A surface crowded with aspartate and glutamate poses a problem of specificity: it attracts almost any cationic helix, but attraction alone need not define a single bound arrangement. The target here, a bacterial hemerythrin-like domain-containing protein, presented such a surface, with histidines and a few nonpolar side chains among its carboxylates.

Target sequence: MSDYTIPRPVSGDVVELILDDHRLFEALMRDLRDSSADRAAARSAFASVLIAHGEAEEEKVYPRLRRKDAIDAHEAEHGEEEHAEINQALLDLLECAGTDTQKFDDAVEAMNEVLQHHLTEEELTILNPAREDVSEQDRRDLGAAFLEVRGRHLDEGVTVDTVRALVEEAREDGLLDDEG

The starting design was a 67-residue minibinder rich in lysine and arginine, for which no bound arrangement could be predicted with confidence.

Starting sequence: RRRKRKRKRYKRKLKRLKYRLEYLEKKMQKYRKKPNNGGRKKLKRAEKLYKYYKKLYEYYKNKLKAQ

Here is the predicted structure of the unmutated complex.
């Protein structure tokens, strides 16, 4: 059995912490595309860290960066829209019964597309302003807040029902299209 | 059903990107009138974002056409 231990740093600059998670997402995505990997285990780890990361950003990072005038409401709302798209793709991935099917491969490709666009946009619209406009000390304080929430969600864990609830909430909020 | 869902998604993305491009055009005009370091920095950031969103707009436009 593959061991996908999710890192739990104790401190850091929030920008670097988020970038580290971005590299982790990319590593897990490579295993999800690799038929020789334990893809069921990779999917579980990916879901856990992806949800914990996104919730911590929405609860702590985006609101604080808005307060610091590093980003505006449009950037924060866009980040939330991207998380909703990611959560929908994640739900589709989690609902695949097996990992050795075309359905699973299609779901992985759909996830990779939304993930790549989100990582790029976040670096441009959130992380660059944070690095340029927010002091190093404030970024470290925000890092601590990010890690607290991230850790809480990792401890609680994630299930398909957890993600389904997030997707339904996003749909009610107008962030996702209705199912046809 | 999957194709229909993808078309809706691409159309939503294009609509949102058009709004963001228009918003960035207004921001860039505003920042061009501010010669200080703060305004110049925000202008460069907005220009970089505009270029990126323009490329992304063309990407989804082409995906929609390739139906």
């Amino acid at each position: 059995m593959s061991d996908y231990t999710i890192p739990r740093p104790v401190s850091g600059d929030v920008v670097e912490l988020i970038l580290d998670d971005h590299r982790l997402f990319e590593a897990l995505m490579r295993d999800l595309r690799d038929s020789s990997a334990d893809r069921a285990a990779a999917r579980s780890a990916f879901a856990s860290v992806l949800i914990a990361h996104g919730e911590a950003e929405e609860e702590k990072v985006y609101p604080r960066l808005r307060r610091k005038d590093a980003i505006d409401a449009h950037e924060a709302e866009h980040g939330e829209e991207e998380h909703a798209e990611i959560n929908q793709a994640l739900l589709d991935l989690l609902e695949c019964a097996g990992t050795d099917t075309q359905k699973f491969d299609d779901a992985v490709e759909a996830m990779n597309e939304v993930l790549q666009h989100h990582l790029t946009e976040e670096e441009l619209t959130i992380l660059n302003p944070a690095r340029e406009d927010v002091s190093e000390q404030d970024r470290r304080d925000l890092g601590a807040a990010f890690l607290e929430v991230r850790g809480r969600h990792l401890d609680e864990g994630v299930t398909v029902d957890t993600v389904r609830a997030l997707v339904e909430e996003a749909r009610e909020d107008g962030l996702l299209d209705d199912e046809g | 059903r999957r194709r229909k869902r993808k078309r809706k998604r691409y159309k939503r993305k294009l609509k949102r990107l058009k709004y963001r491009l228009e918003y960035l055009e207004k921001k860039m005009q505003k920042y061009r009138k501010k010669p200080n370091n703060g305004g110049r920095k925000k202008l460069k950031r907005a220009e970089k974002l505009y270029k990126y969103y323009k490329k992304l707009y063309e990407y989804y436009k082409n995906k929609l056409k390739a139906q």

All structures and binding effects described here were computed rather than measured, and may be mistaken. Each mutant was made from, and compared with, the best design up to that point, called the current lead.

## Mutant 1: R5Y

The R5Y variant was predicted to bind the target about as well as the starting design. The change replaced a cation early in the binder's first helix with an aromatic ring, but neither sequence had a reliable placement, so no contacts could be compared. The starting design remained the current lead.

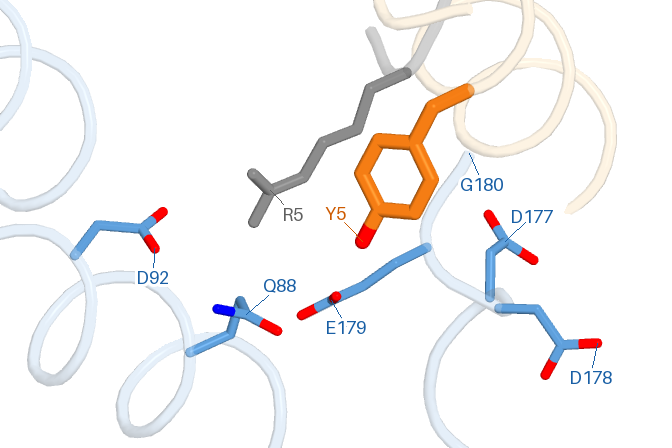
R5Y near target Q88, D92 and D177 to G180, with the old side chain gray, the new one orange and the target's residues blue. Here and below, any dashes link polar atoms that lie close in one sampled model; a bond that most other predictions lack is treated as absent in the text.

## Mutant 2: L24K

For predicted binding to the target, L24K was beneficial. The complex now had a well-defined arrangement, in which K24 of the first helix formed salt bridges with target D72 and E75. Leucine offers nothing to these carboxylates, and a lysine able to reach both plausibly helped fix the helix in place. This mutant became the current lead.

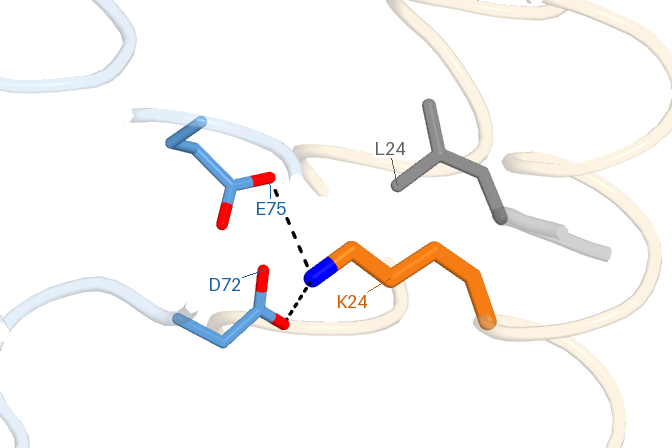
L24K with target D72 and E75.

## Mutant 3: K42R/R45K

Once K42R/R45K was introduced, the modelled interaction weakened. In the lead's second helix, K42 had paired with target D69, while R45 had rested against P129 and bridged to E132 and D133. The mutant could not be placed reliably. Since charge was conserved, side-chain shape or reach probably mattered, although neither change was tested alone. Both were discarded.

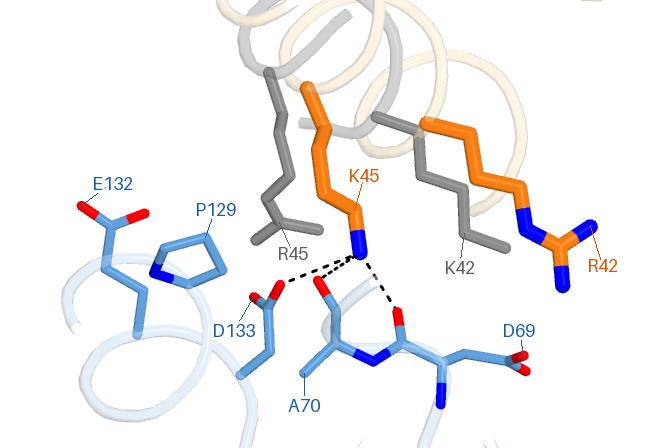
K42R/R45K with target D69, A70, P129, E132 and D133.

## Mutant 4: R12H

Carrying R12H, the binder was impaired in predicted binding relative to the current lead. R12, in the first helix, had formed salt bridges with target E85 and D177 and had lain against the latter. With histidine, the arrangement became uncertain. A shorter and mostly neutral side chain presumably served this acidic patch poorly, and R12 was kept.

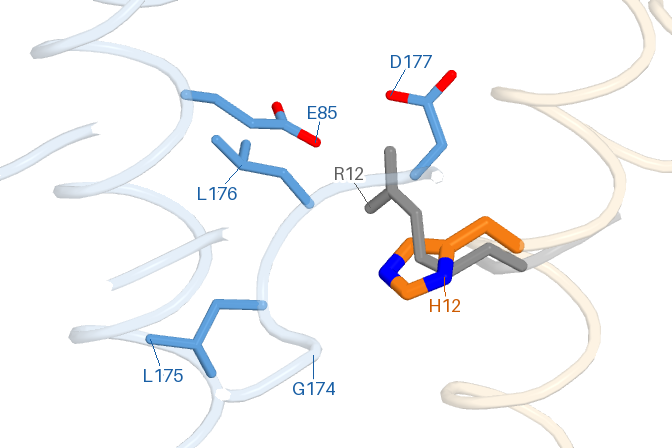
R12H with target E85 and G174 to D177.

## Mutant 5: R9H/Y52Q

The sequence containing R9H/Y52Q was predicted to bind the target more loosely. R9, in the first helix, had paired with target E85. Y52, in the second, had hydrogen-bonded to E121 and packed against E121, L124 and T125. No dependable model of the mutant complex emerged. Loss of the charge, the aromatic surface or both could have been responsible, and the lead was unchanged.

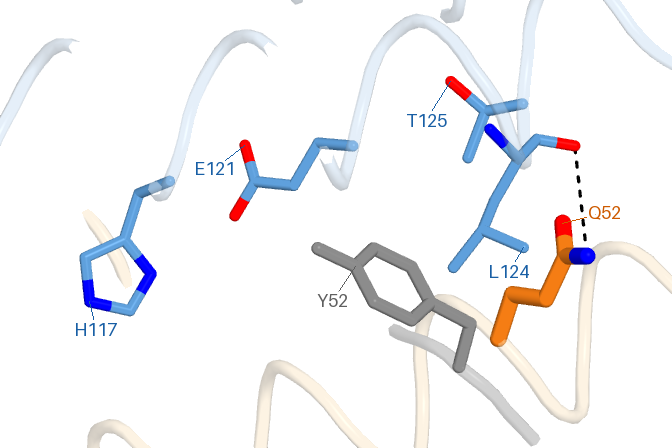
Y52Q with target H117, E121, L124 and T125.

## Mutant 6: Y52W

Y52W, when compared with the current lead, produced tighter computed binding. Like tyrosine, W52 hydrogen-bonded to target E121 and packed against E121, L124 and T125. Elsewhere, binder K8 came to rest on target D177, and binder R20 lost a hydrogen bond to H78.

The unchanged partners at position 52 did not explain the gain by themselves. The larger indole may have covered the patch more fully while still supplying a hydrogen-bond donor. Y52W was carried forward.

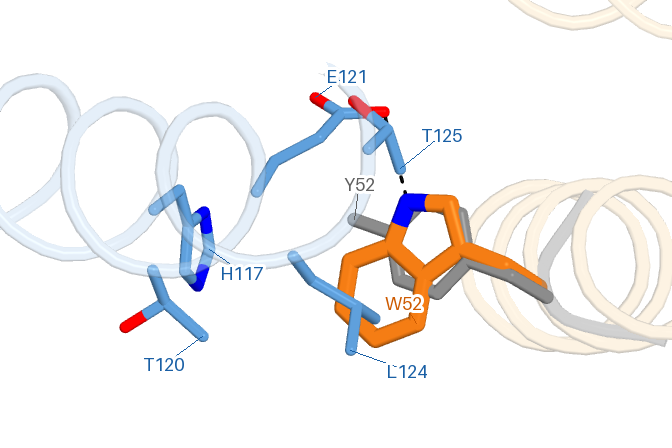
Y52W with target H117, T120, E121, L124 and T125.

## Mutant 7: Y23R

The Y23R variant was predicted to bind the target far worse. Y23, in the first helix, had packed against target H74, and its replacement left the binder without a credible placement. Extra positive charge, even with target D72 nearby, apparently could not substitute for an aromatic ring against the histidine. Y23 was retained.

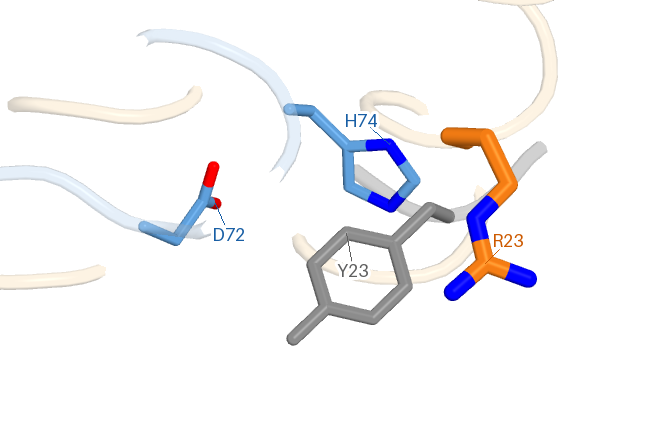
Y23R with target D72 and H74.

## Mutant 8: K13M/L49E

For modelled binding, K13M/L49E was beneficial. In the first helix, the salt bridge from K13 to target E85 gave way to packing of M13 against the same residue. In the second, L49 had packed against target E75 and T125; E49 kept the T125 contact but brought a like charge close to E75.

Binder R2, R5 and R9 gained salt bridges to target D106, D92 and E113, respectively. R9 left E85, K8 left D177, and R16 lost a hydrogen bond to the backbone of target G174. Neither change looked favorable locally, so the benefit may have come from a repositioned first helix. It could not be assigned to either one, and both entered the current lead.

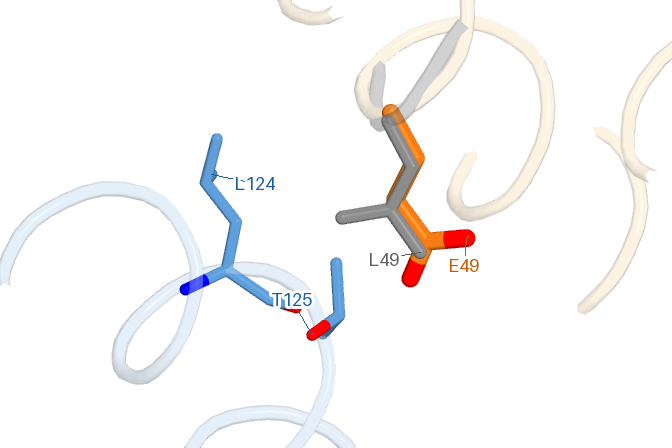
L49E with target L124 and T125, the old binder laid onto the new pose.

## Mutant 9: G38R

Once G38R was introduced, the predicted interaction weakened greatly. G38, near the start of the binder's second helix, had made no persistent target contact, yet the mutant had no trustworthy bound arrangement. The contacts offered no explanation, though glycine may have permitted a backbone geometry less accessible to arginine. The change was discarded.

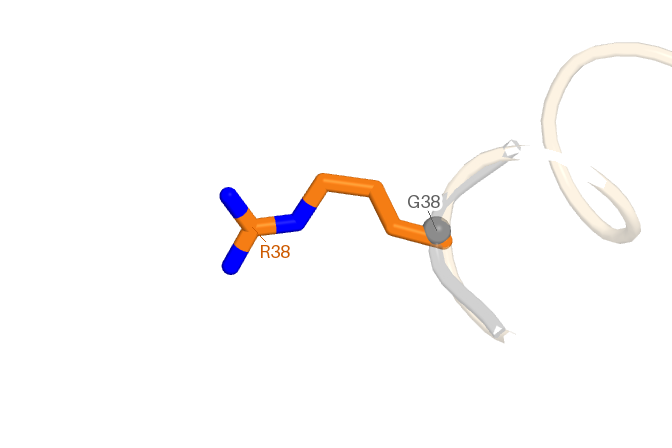
G38R, with the variant laid onto the earlier design's pose and no target residue close enough to be drawn.

## Mutant 10: N37G/K41H

Carrying N37G/K41H, the binder was essentially unchanged in computed binding. Position 37, at the start of the second helix, made no lasting target contact as either residue. K41 had formed a salt bridge with target D133, whereas H41 only grazed E132 and D133; binder K8 regained its packing against D177. The K41 bridge thus seemed dispensable in this setting, but the lead stayed as it was.

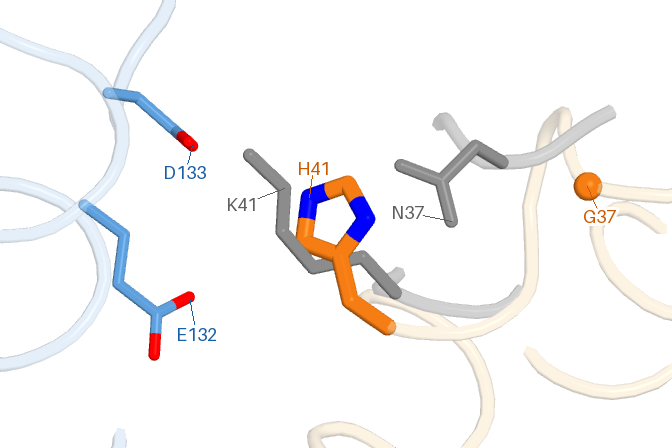
N37G/K41H with target E132 and D133.

## Mutant 11: R16K/R20E

The sequence containing R16K/R20E was predicted to bind more tightly. Both changes lay in the first helix. R16 had packed against target E81, bridged to E81 and E85, and hydrogen-bonded to the L175 backbone; K16 kept only the E85 bridge. R20 had packed against target H78 and paired with E81, E82 and E121. E20 instead hydrogen-bonded to and packed against H74 and H78, despite lying near the like charge of E121.

Binder Y23 gained packing against target D72 and K42 gained a bridge to D69, while R5 lost its bridge to D92, R12 its bridge to E85, and M13 its packing on E85. A carboxylate accepting hydrogen bonds from the histidines may have located the helix more precisely than arginine had, although R20E was not isolated. The pair was carried forward.

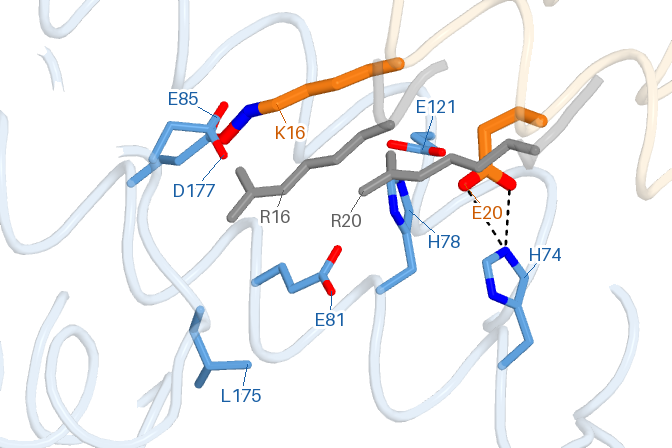
R16K/R20E with target H74, H78, E81, E85, E121, L175 and D177.

## Mutant 12: R9Q/E49N

R9Q/E49N, when compared with the current lead, produced looser predicted binding. R9 had packed against and paired with target E113, whereas Q9 found no regular partner. N49 removed the like charge near target E75 and still touched L124, but lost the packing on T125. Binder Y23 also lost contact with D72. Any relief of repulsion was apparently outweighed by these losses, and neither change was kept.

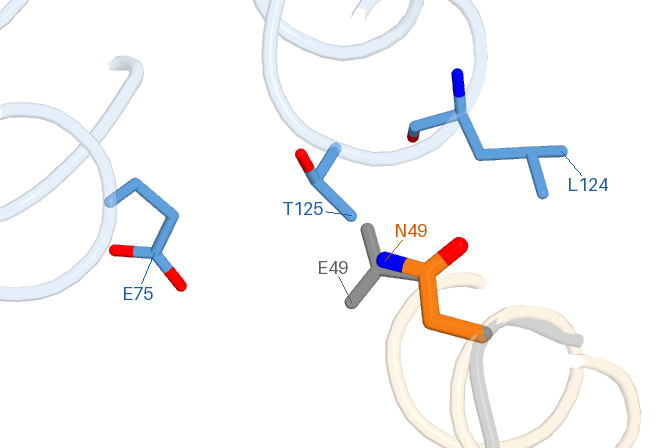
E49N with target E75, L124 and T125.

## Mutant 13: G38R

The G38R variant, now made from the lead containing R16K/R20E, was predicted to bind far worse. As before, a glycine with no sustained target contact was replaced, and the complex could no longer be modelled with confidence. The cause was again not evident from the contacts, and G38 was retained.

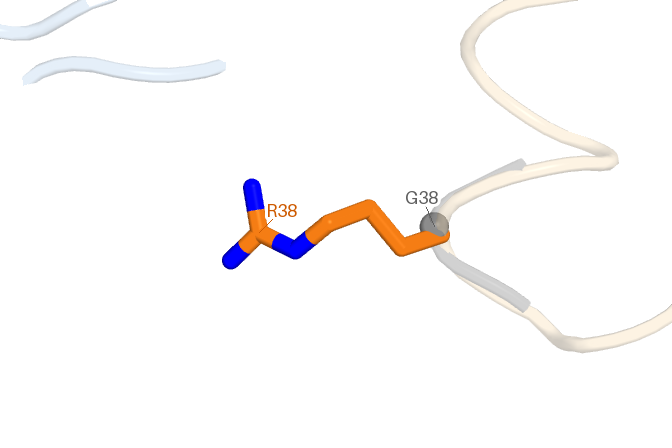
G38R, with the variant superposed on the earlier design's pose and no target residue near enough to be drawn.

## Mutant 14: R12K/G38R

For predicted binding, R12K/G38R was of little consequence. K12 packed against target D177 as R12 had, and R38 formed a salt bridge with target D69. Binder K42 moved from D69 to D133, and K8 gained a bridge to E179.

G38R alone had been very damaging in the same lead, so R12K appeared to offset it, for reasons the contacts did not reveal. Position 38 therefore did not strictly require glycine, and any backbone penalty depended on context. The lead was not replaced.

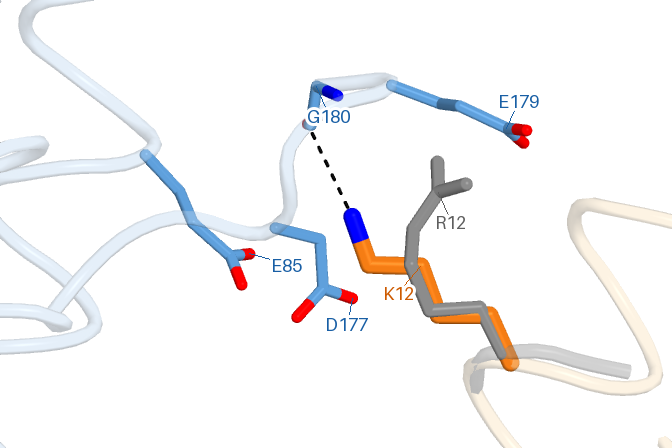
R12K with target E85, D177, E179 and G180.

## Mutant 15: K15R/K61Q

Once K15R/K61Q was introduced, the modelled interaction persisted about as before. Neither K15 in the first helix nor K61 in the second had engaged the target consistently. R15 merely brushed target D177, and Q61 remained without a partner. Both positions appeared peripheral, and the changes were not adopted.

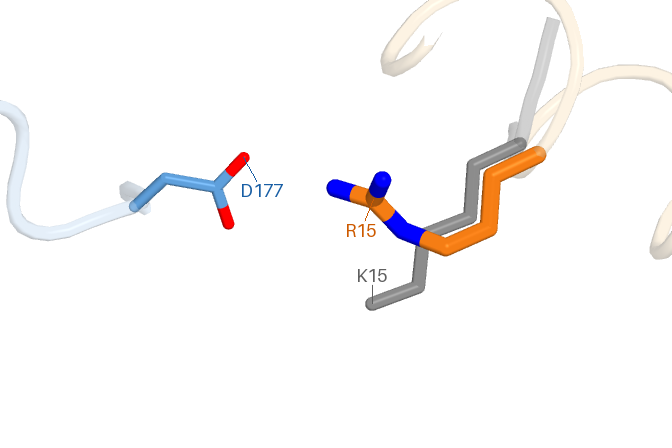
K15R with target D177.

## Mutant 16: E49D

Carrying E49D, the binder was severely impaired in predicted binding. E49 had packed against target L124 and T125 despite its proximity to E75, whereas the aspartate mutant could not be positioned with any certainty. Shortening the side chain probably sacrificed packing while keeping the charge. This agreed with the other residues tried here: leucine and glutamate reached T125, but the shorter asparagine did not. E49 was kept.

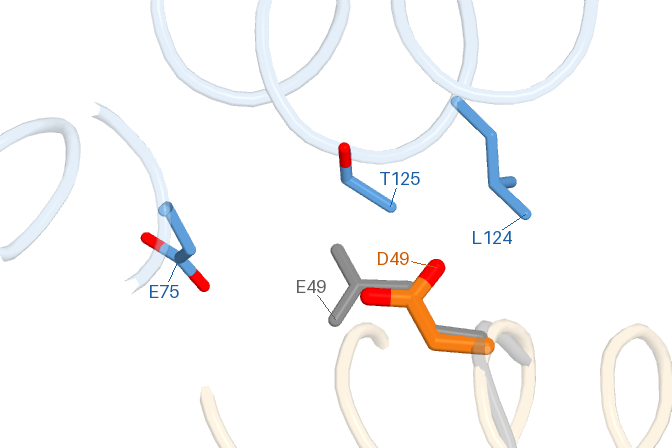
E49D with target E75, L124 and T125, the variant laid onto the earlier design's pose.

## Final design and target preferences

The best design was mutant 11, which carried K13M/R16K/R20E/L24K/L49E/Y52W. It was predicted to bind far better than the starting design, through a confidently modelled interface.

Final sequence: RRRKRKRKRYKRMLKKLKYELEYKEKKMQKYRKKPNNGGRKKLKRAEKEYKWYKKLYEYYKNKLKAQ

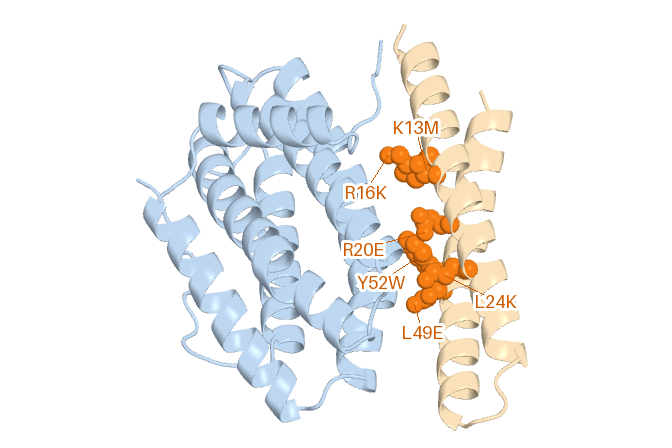
The whole final complex, with the target pale blue, the binder pale orange and the side chains that differ from the start shown as orange spheres.

The predictions favored long cations placed against particular carboxylates. Binder K24 and K27 met target D72 and E75, R9 met E113, K16 met E85, K42 met D69, and R45 met E132 and D133. Position 12, against D177, suited arginine and, alongside G38R, accepted lysine.

Between these charges, the predictions favored packing and hydrogen bonding. Target H74 was met by the rings of binder Y19 and Y23 and, with H78, by the carboxylate of E20, while M13 lay against H117. The patch formed by target T120, E121, L124 and T125 suited a large aromatic donor at binder position 52, preferably tryptophan, supported by Y53 and by a side chain at 49 long enough to reach T125.

The predictions disfavored replacing interface aromatics with charged or polar residues, shortening position 49, and putting short neutral residues at 9 or 12. They also disfavored the paired K42R/R45K swap and G38R on its own. Even on this acidic target, computed binding depended on where a positive charge was placed, and adding more was no dependable route to improvement.